# Mutating a minibinder against a Pantoea endonuclease domain-containing protein

Target sequence: MILNAKQLIEHKQNLFVTQNGVCALTGIQLNNFSSSHLDHDHILDGQEAGRCRGLLLPNANVLEGRIKHQFIKSGLKDKIDYLDFLKRLVVYLETDYTNNPIHPKLIPDLVKRFSRLSLQQMKQQLTELSLDSDGSKKELVKKYRTYLRQNYGISKKN

Starting minibinder: MSRKEEVERIYREILELARRKGLNAANRELLEMLAYFYEKAMANEDFEKYYRYFLRAAAILERRLA

A model of the two together, with the target as the first chain:
């Protein structure tokens, strides 16, 4: 049965209480009932077409749609089932990699993050590392890079 | 205590709590929803459904008013 406007509001109310006032996807509290989104299946054919799902936070609703869109745009939809991809992604990210070697981009990326700080923030961080904090931003970046190379035991190759 | 008597007691307690604490816009919406469930349950319109919904909505609103 397709909901009319009054029935839509009533269905949102019912979902709000059955979901205990939280987003069905994230579990985050729904602060504003009227601003919550009643999600639905966007497919046009089959028994699932147009079916309401749950109340979501607006940003959670948008994010789920964007993830699906990017999966389709990547071309992976022709190679692997979307839900199977998501299940595999969770397993992949939950795996413990702490015994693996460290990628060479770590130090450049840490230096890049440091270089975005203000001079005062740079001095603060170097002081917390018990390092000399005198100098220009450029000099402080160099001091930080040297520290990182020593901390990770990196020697210059011949 | 009958289930209708329970519903009436809880509703009065929440109205008193709301009066003491004040209502922001979000909690006013929740109180309006609670009032809707209250009226449906008291009128015996699908009592089992609206009794459950009333209790859940009341618990949510009580937490947010605390």
């Amino acid at each position: 049965m397709i909901l009319n406007a009054k029935q839509l509001i009533e269905h949102k109310q019912n979902l709000f209480v059955t979901q205990n006032g939280v987003c069905a996807l994230t579990g985050i509290q729904l602060n504003n009932f009227s601003s919550s989104h009643l999600d639905h299946d966007h497919i046009l054919d089959g028994q699932e077409a147009g079916r309401c799902r749950g109340l979501l936070l607006p940003n959670a609703n948008v994010l789920e749609g964007r993830i699906k869109h990017q999966f389709i745009k990547s071309g992976l939809k022709d190679k692997i089932d979307y839900l199977d991809f998501l299940k595999r992604l969770v397993v992949y990210l939950e795996t413990d990699y702490t015994n693996n070697p460290i990628h060479p981009k770590l130090i450049p990326d840490l230096v890049k993050r440091f270089s975005r700080l203000s001079l005062q923030q740079m001095k603060q961080q170097l002081t917390e590392l018990s390092l000399d904090s005198d100098g220009s931003k450029k000099e402080l970046v160099k001091k930080y890079r040297t520290y990182l190379r020593q901390n990770y035991g990196i020697s210059k190759k011949n | 205590m009958s289930r209708k008597e329970e519903v009436e007691r809880i509703y009065r307690e929440i109205l008193e709590l709301a009066r003491r604490k004040g209502l922001n816009a979000a909690n006013r919406e929740l109180l309006e929803m609670l009032a809707y469930f209250y009226e449906k349950a008291m009128a015996n319109e699908d009592f089992e459904k609206y009794y459950r919904y009333f209790l859940r909505a009341a618990a949510i609103l009580e937490r947010r008013l605390a």

All structures and binding effects described here were computed, not measured.

## The helix 3 contacts

The first variant changed binder R to I at position 56 and R to Q at positions 63 and 64. R56 had hydrogen-bonded to the target's V17 and T18 backbone and packed against V17, while R63 grazed target N20. R64 had bonded to the target's G21 and L30 backbone and leaned on Q29. Against the starting design, our initial reference, predicted binding was weaker. No reliable pose emerged, perhaps because the shorter side chains could not replace arginine's bonds.

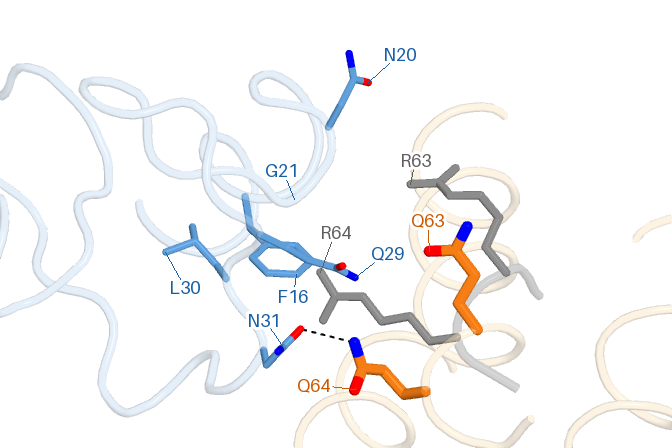
R to Q at positions 63 and 64 near target N20, G21 and L30, with old side chains gray, new ones orange and target residues blue. Throughout, dashed lines are the polar contacts of just the one model drawn; the description keeps to bonds found in a majority of the models.

The same arginines were mutated next: R to L at positions 56 and 64, and R to Q at position 63. Modelled binding fell. The binder's placement was uncertain; leucine's side chain cannot donate hydrogen bonds.

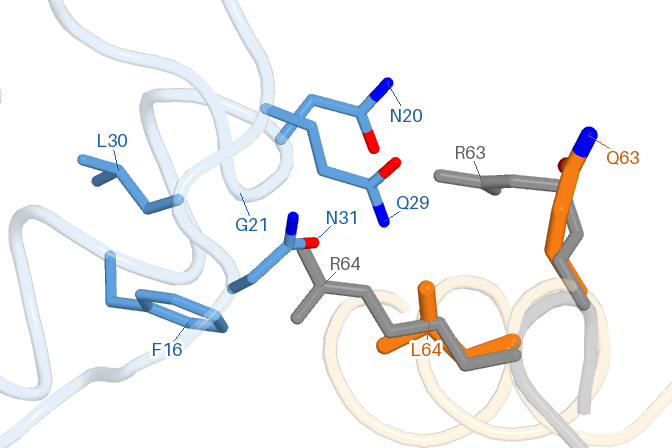
R to Q at position 63 and R to L at position 64, near target N20, G21 and L30.

Y to I at position 53, which had packed against target N14, V17 and T18, was paired with R to L at position 56. Computationally, this was probably a neutral change, and the reference stayed. Both new residues packed against V17. R56's hydrogen bonds thus seemed dispensable, casting suspicion on the earlier loss of R64.

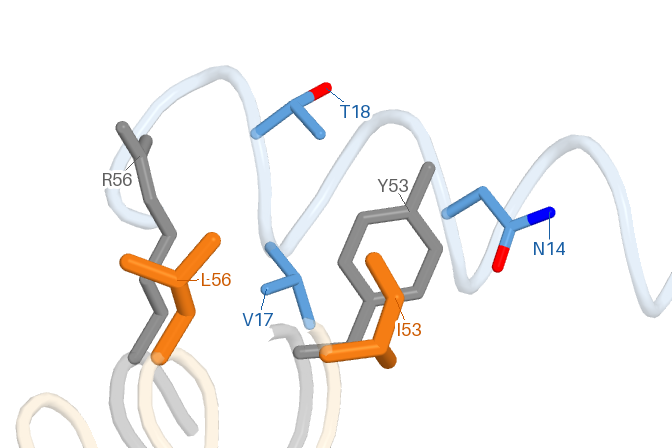
Y to I at position 53 and R to L at position 56, beside target N14, V17 and T18.

## Helix 2 and its neighbors

M to E at position 33 and I to T at position 60 replaced residues lying against target Q13, F16 and V17, and F16 and N20, respectively. The variant was predicted to lower affinity. It had no dependable pose, plausibly because polar groups suit this greasy patch poorly.

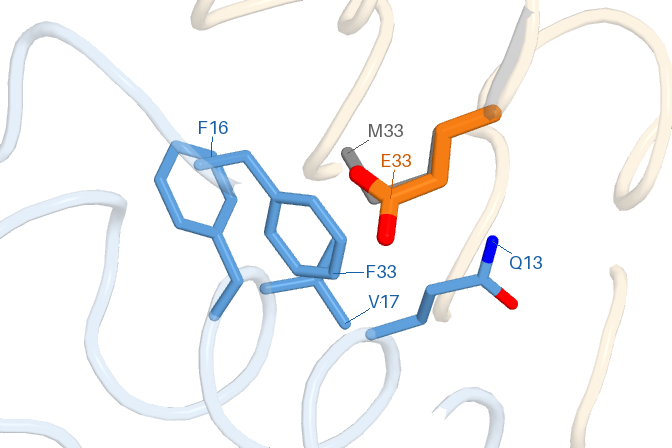
M to E at position 33, overlaid on the reference pose near target F16 and V17.

E to L at position 29 came with M to D at position 33 and R to K at position 56. E29 had hydrogen-bonded to target S34 and the backbone of target F33 and S34. Predicted binding was weaker than the reference's. The pose was unresolved; losing those bonds or burying aspartate could each be responsible.

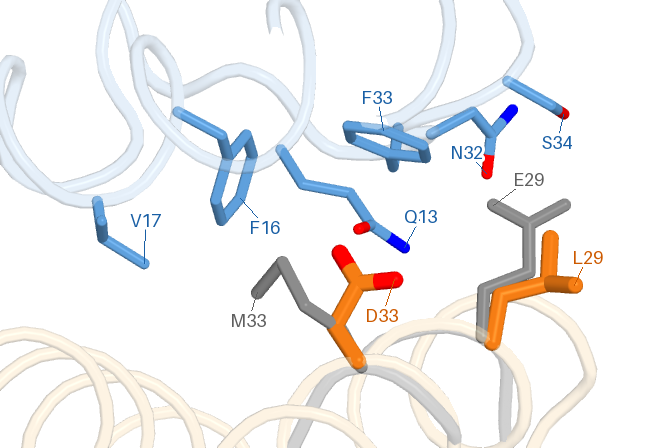
E to L at position 29 and M to D at position 33, overlaid on the reference pose near target F16 and S34.

Next came E to Q at position 29, F to W at position 37 and K to T at position 49. F37 had packed against target Q13 and V17; K49 had brushed target N14. Computed binding dropped. With no trustworthy pose, the missing carboxylate and the bulkier ring both remained suspects.

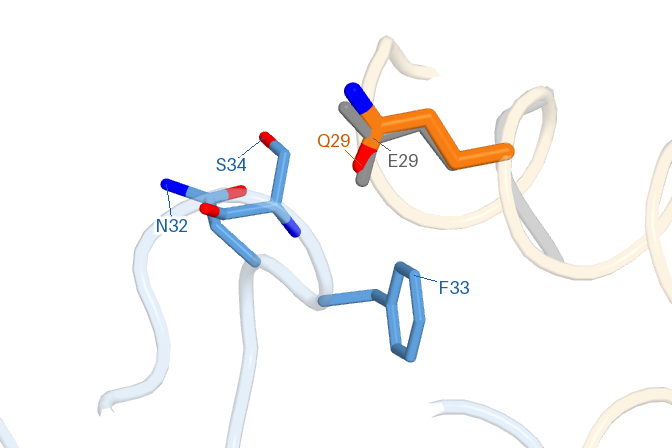
E to Q at position 29, overlaid on the reference pose near target F33 and S34.

E to Q at position 29 returned with M to V at position 33 and R to Q at position 56, altering contacts from target Q13 to S34. The prediction was for a worse binder. Its placement was unclear, though valine may be too short to replace methionine.

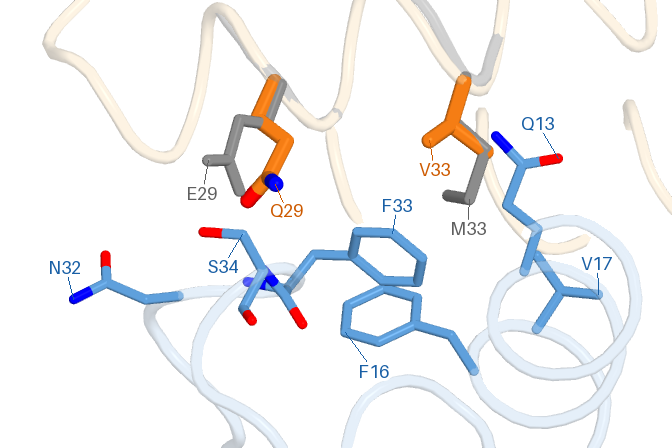
E to Q at position 29 and M to V at position 33, overlaid on the reference pose near target F16 and S34.

F to Y at position 37, Y to E at position 53 and R to E at position 64 altered two aromatics on target V17 and the arginine at the target's loop. The model classed this as affinity-lowering. No convincing pose formed; glutamate would be expected to repel backbone carbonyls that arginine can bind.

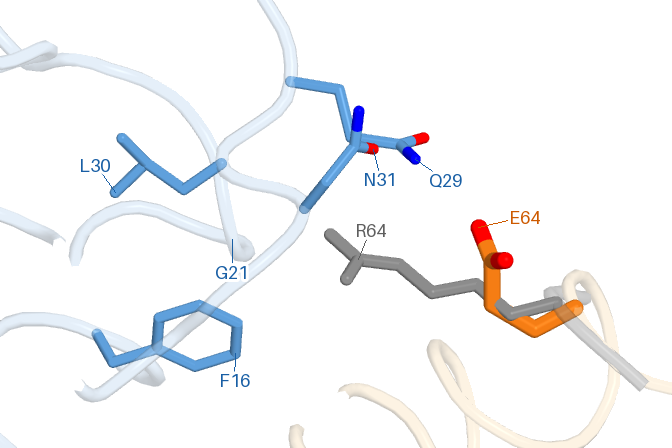
R to E at position 64, overlaid on the reference pose near target G21 and L30.

E to V at position 29 and Y to D at position 53 replaced the partners of target S34 and of target N14, V17 and T18. Predicted binding was again weaker. The pose was indeterminate; valine offers no side-chain hydrogen bonds, and aspartate little nonpolar surface.

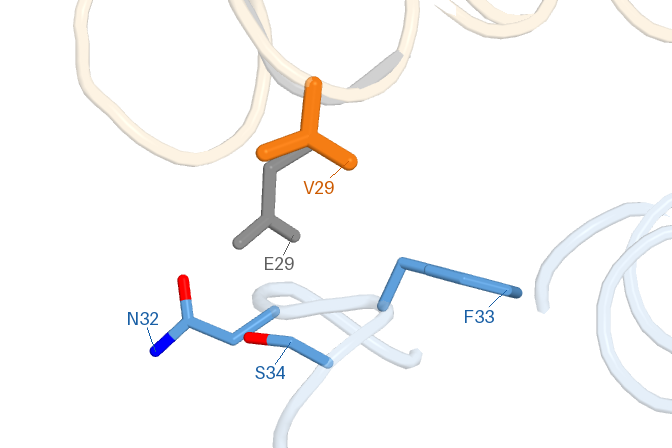
E to V at position 29, overlaid on the reference pose near target F33 and S34.

## Along the face of helix 2

A to G at position 26 removed a methyl group that only skimmed target N31 and N32. Modelled binding improved, and this became the reference. Glycine made the same marginal contacts, leaving the gain unexplained.

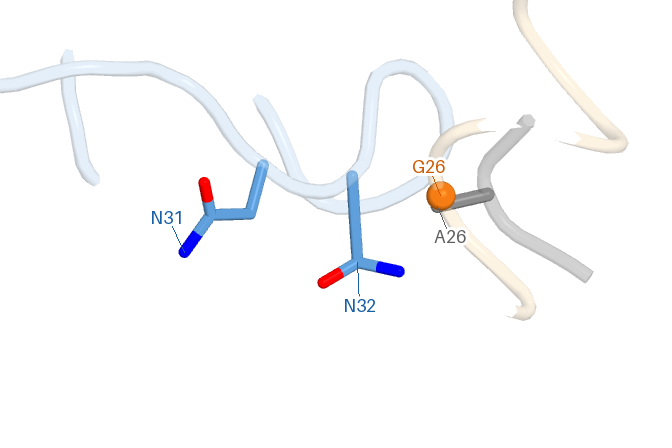
A to G at position 26, beside target N31 and N32.

F to L at position 37 replaced the ring resting on target Q13 and V17. This was computed to be a worse binder. Leucine lost Q13 and scarcely reached V17, suggesting that the ring's reach mattered.

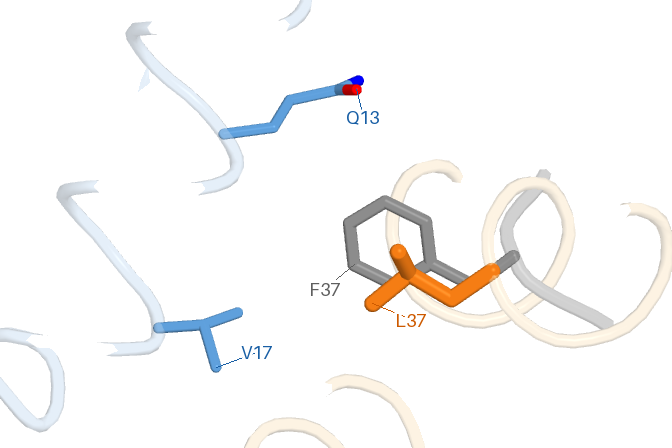
F to L at position 37, beside target Q13 and V17.

M to I at position 33 accompanied Y to T at position 36. In this reference, M33 packed against target Q13, F16 and F33, and Y36 hydrogen-bonded to target E10. The pair was predicted to enhance affinity and was carried forward. I33 kept Q13 and F33, while T36 grazed Q13. Binder E29 gained packing against target F33, and binder K40 formed a salt bridge with E10. Removing tyrosine may have made room for lysine, but neither mutation was tested alone.

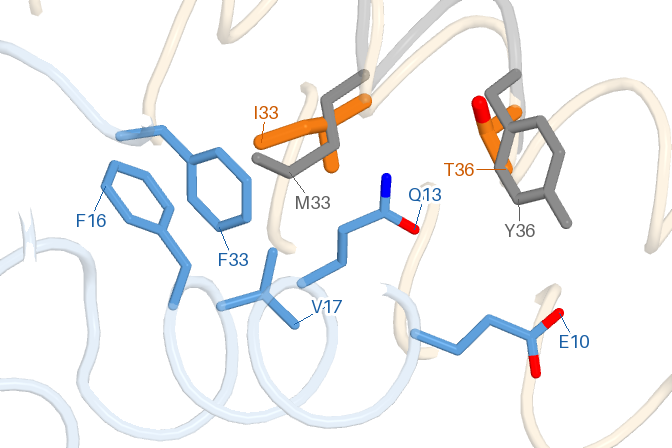
M to I at position 33 and Y to T at position 36, near target E10, Q13 and F33.

## Across both helices

The next variant combined T to N at position 36, R to K at position 56 and R to F at position 64. T36 had grazed target Q13, R56 now only packed against V17, and R64 still held the loop backbone. Against the reference, predicted binding was far weaker. N36 hydrogen-bonded to Q13, K56 kept V17, F64 packed against target F16 and Q29, and binder R63 bonded to target N20 and Q29. These contacts apparently could not replace R64's backbone bonds.

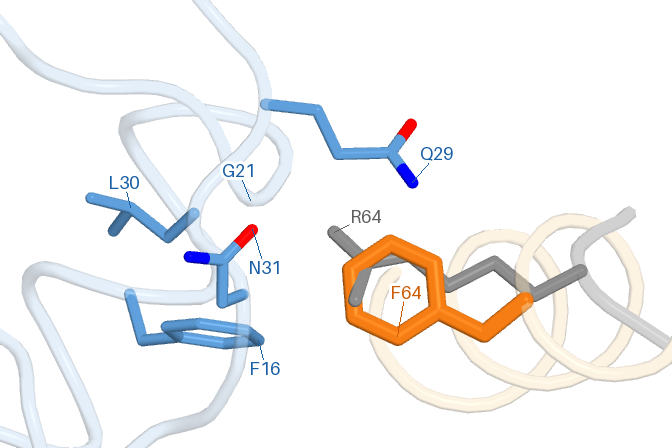
R to F at position 64, near target F16, G21, Q29 and L30.

I to E at position 33 alone replaced the residue against target Q13 and F33. Computed binding fell sharply. No stable placement was found, most likely because burying a carboxylate among aromatic rings strips it of water without compensation.

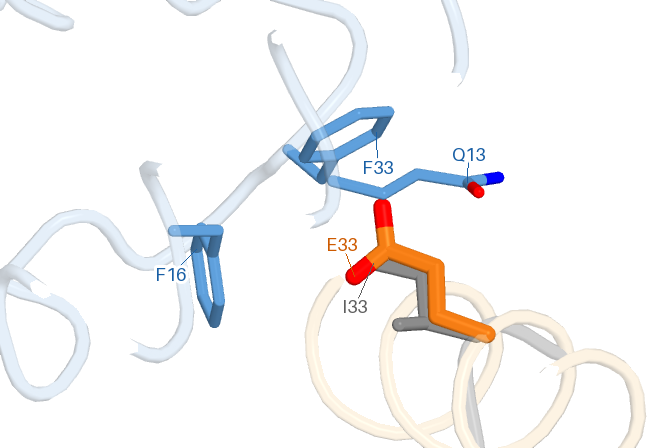
I to E at position 33, overlaid on the reference pose near target Q13, F16 and F33.

K to E at position 40, I to E at position 60 and R to A at position 64 altered the partners of target E10, N20 and the G21 and L30 backbone. The model indicated a far worse binder. It gave no credible pose; charge repulsion and lost hydrogen bonds may both have contributed.

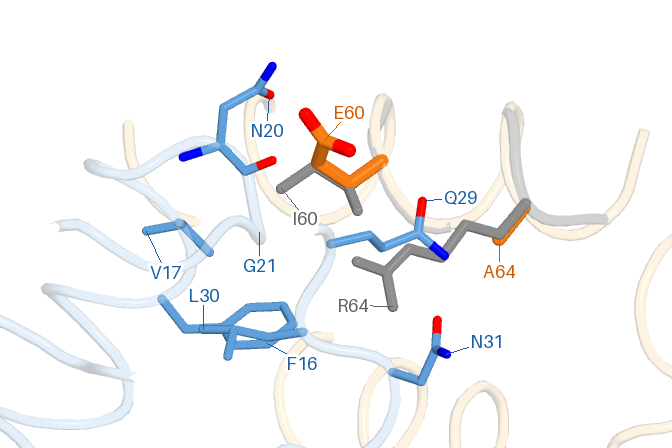
I to E at position 60 and R to A at position 64, overlaid on the reference pose near target N20 and G21.

E to Q at position 29, R to T at position 56 and R to Q at position 64 replaced side chains meeting target S34, V17 and G21, respectively. Affinity was predicted to be much lower. The pose was uncertain, perhaps because the polar anchors at positions 29 and 64 were both disturbed.

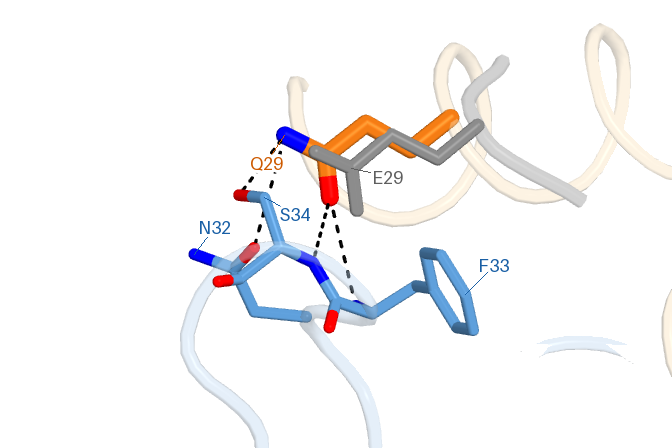
E to Q at position 29, near target F33 and S34.

## The F16 patch and its surroundings

L to I at position 30 came with M to K at position 42 and Y to N at position 50. Binder L30 had packed against target F16, M42 had made no lasting contact, and Y50 had brushed target N14. Predicted binding was stronger, making this the reference. I30 kept F16, which binder I33 and I60 now also reached; K42 and N50 made no persistent contact. Closer packing around F16 may explain the gain, though no single mutation can be credited.

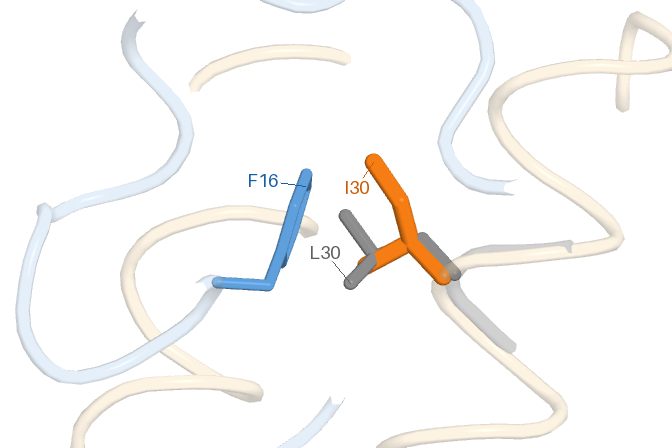
L to I at position 30, beside target F16.

E to K at position 29 and R to Y at position 64 replaced the residues bonded to target F33 and S34 and to target G21 and L30. Modelled binding was greatly reduced. K29 hardly reached S34, whereas Y64 retained the backbone bonds and packed against F16 and Q29. Binder I60 shifted from target V17 to G21, and R63 bonded to target N20. Losing E29's hydrogen bonds seemed the likelier cause.

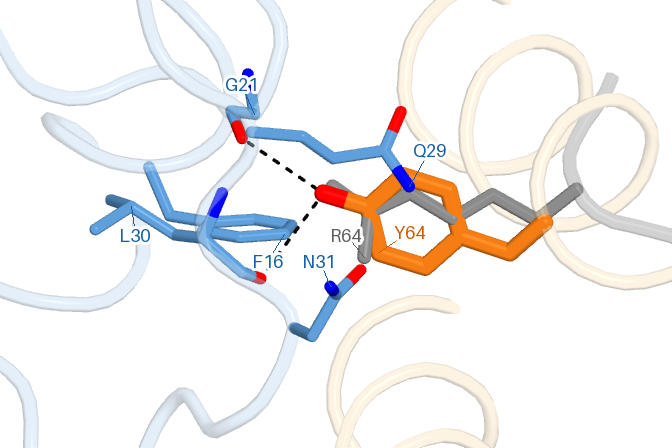
R to Y at position 64, near target F16, G21, Q29 and L30.

F to L at position 37 and K to E at position 40 replaced the ring on target Q13 and V17 and the lysine paired with target E10. The prediction was a worse binder. L37 only grazed V17, the salt bridge vanished, and binder I33 and I60 lost F16 and V17, respectively. Looser packing and like charges probably both hurt.

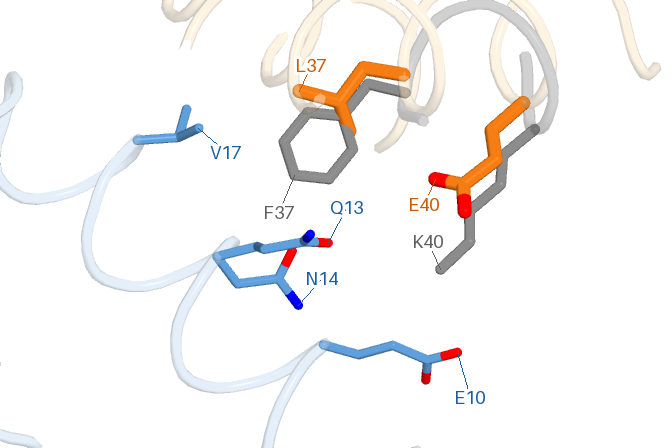
F to L at position 37 and K to E at position 40, near target E10, Q13 and V17.

## What the target wants

The best design, predicted to bind far better than the start and with a confidently modelled interface, carried G26, I30, I33, T36, K42 and N50: MSRKEEVERIYREILELARRKGLNAGNREILEILATFYEKAKANEDFEKNYRYFLRAAAILERRLA

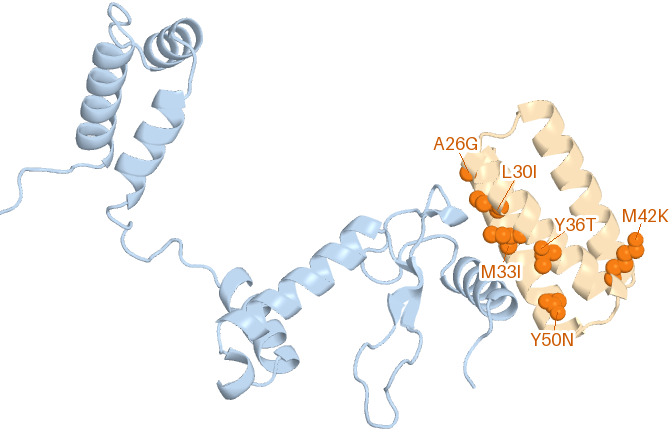
The final complex, with target pale blue, binder pale orange and side chains that differ from the start as orange spheres.

The predictions favor nonpolar cover over target F16, V17 and F33, supplied by binder I30, I33, F37 and I60. Around it, they favor glutamate at position 29 for target S34 and the neighboring backbone, a hydrogen-bond donor such as arginine at position 64 for the target's G21 and L30 backbone, and lysine at position 40 opposite target E10. These polar preferences rest on combined mutations. Glycine was favored over alanine at position 26, and positions 53 and 56 tolerated aliphatic replacements against target V17.

The clearest things to avoid are an acid at position 33 and shrinking F37 to leucine. Every variant that replaced E29 or R64 was also predicted to bind worse, even when it gained contacts elsewhere.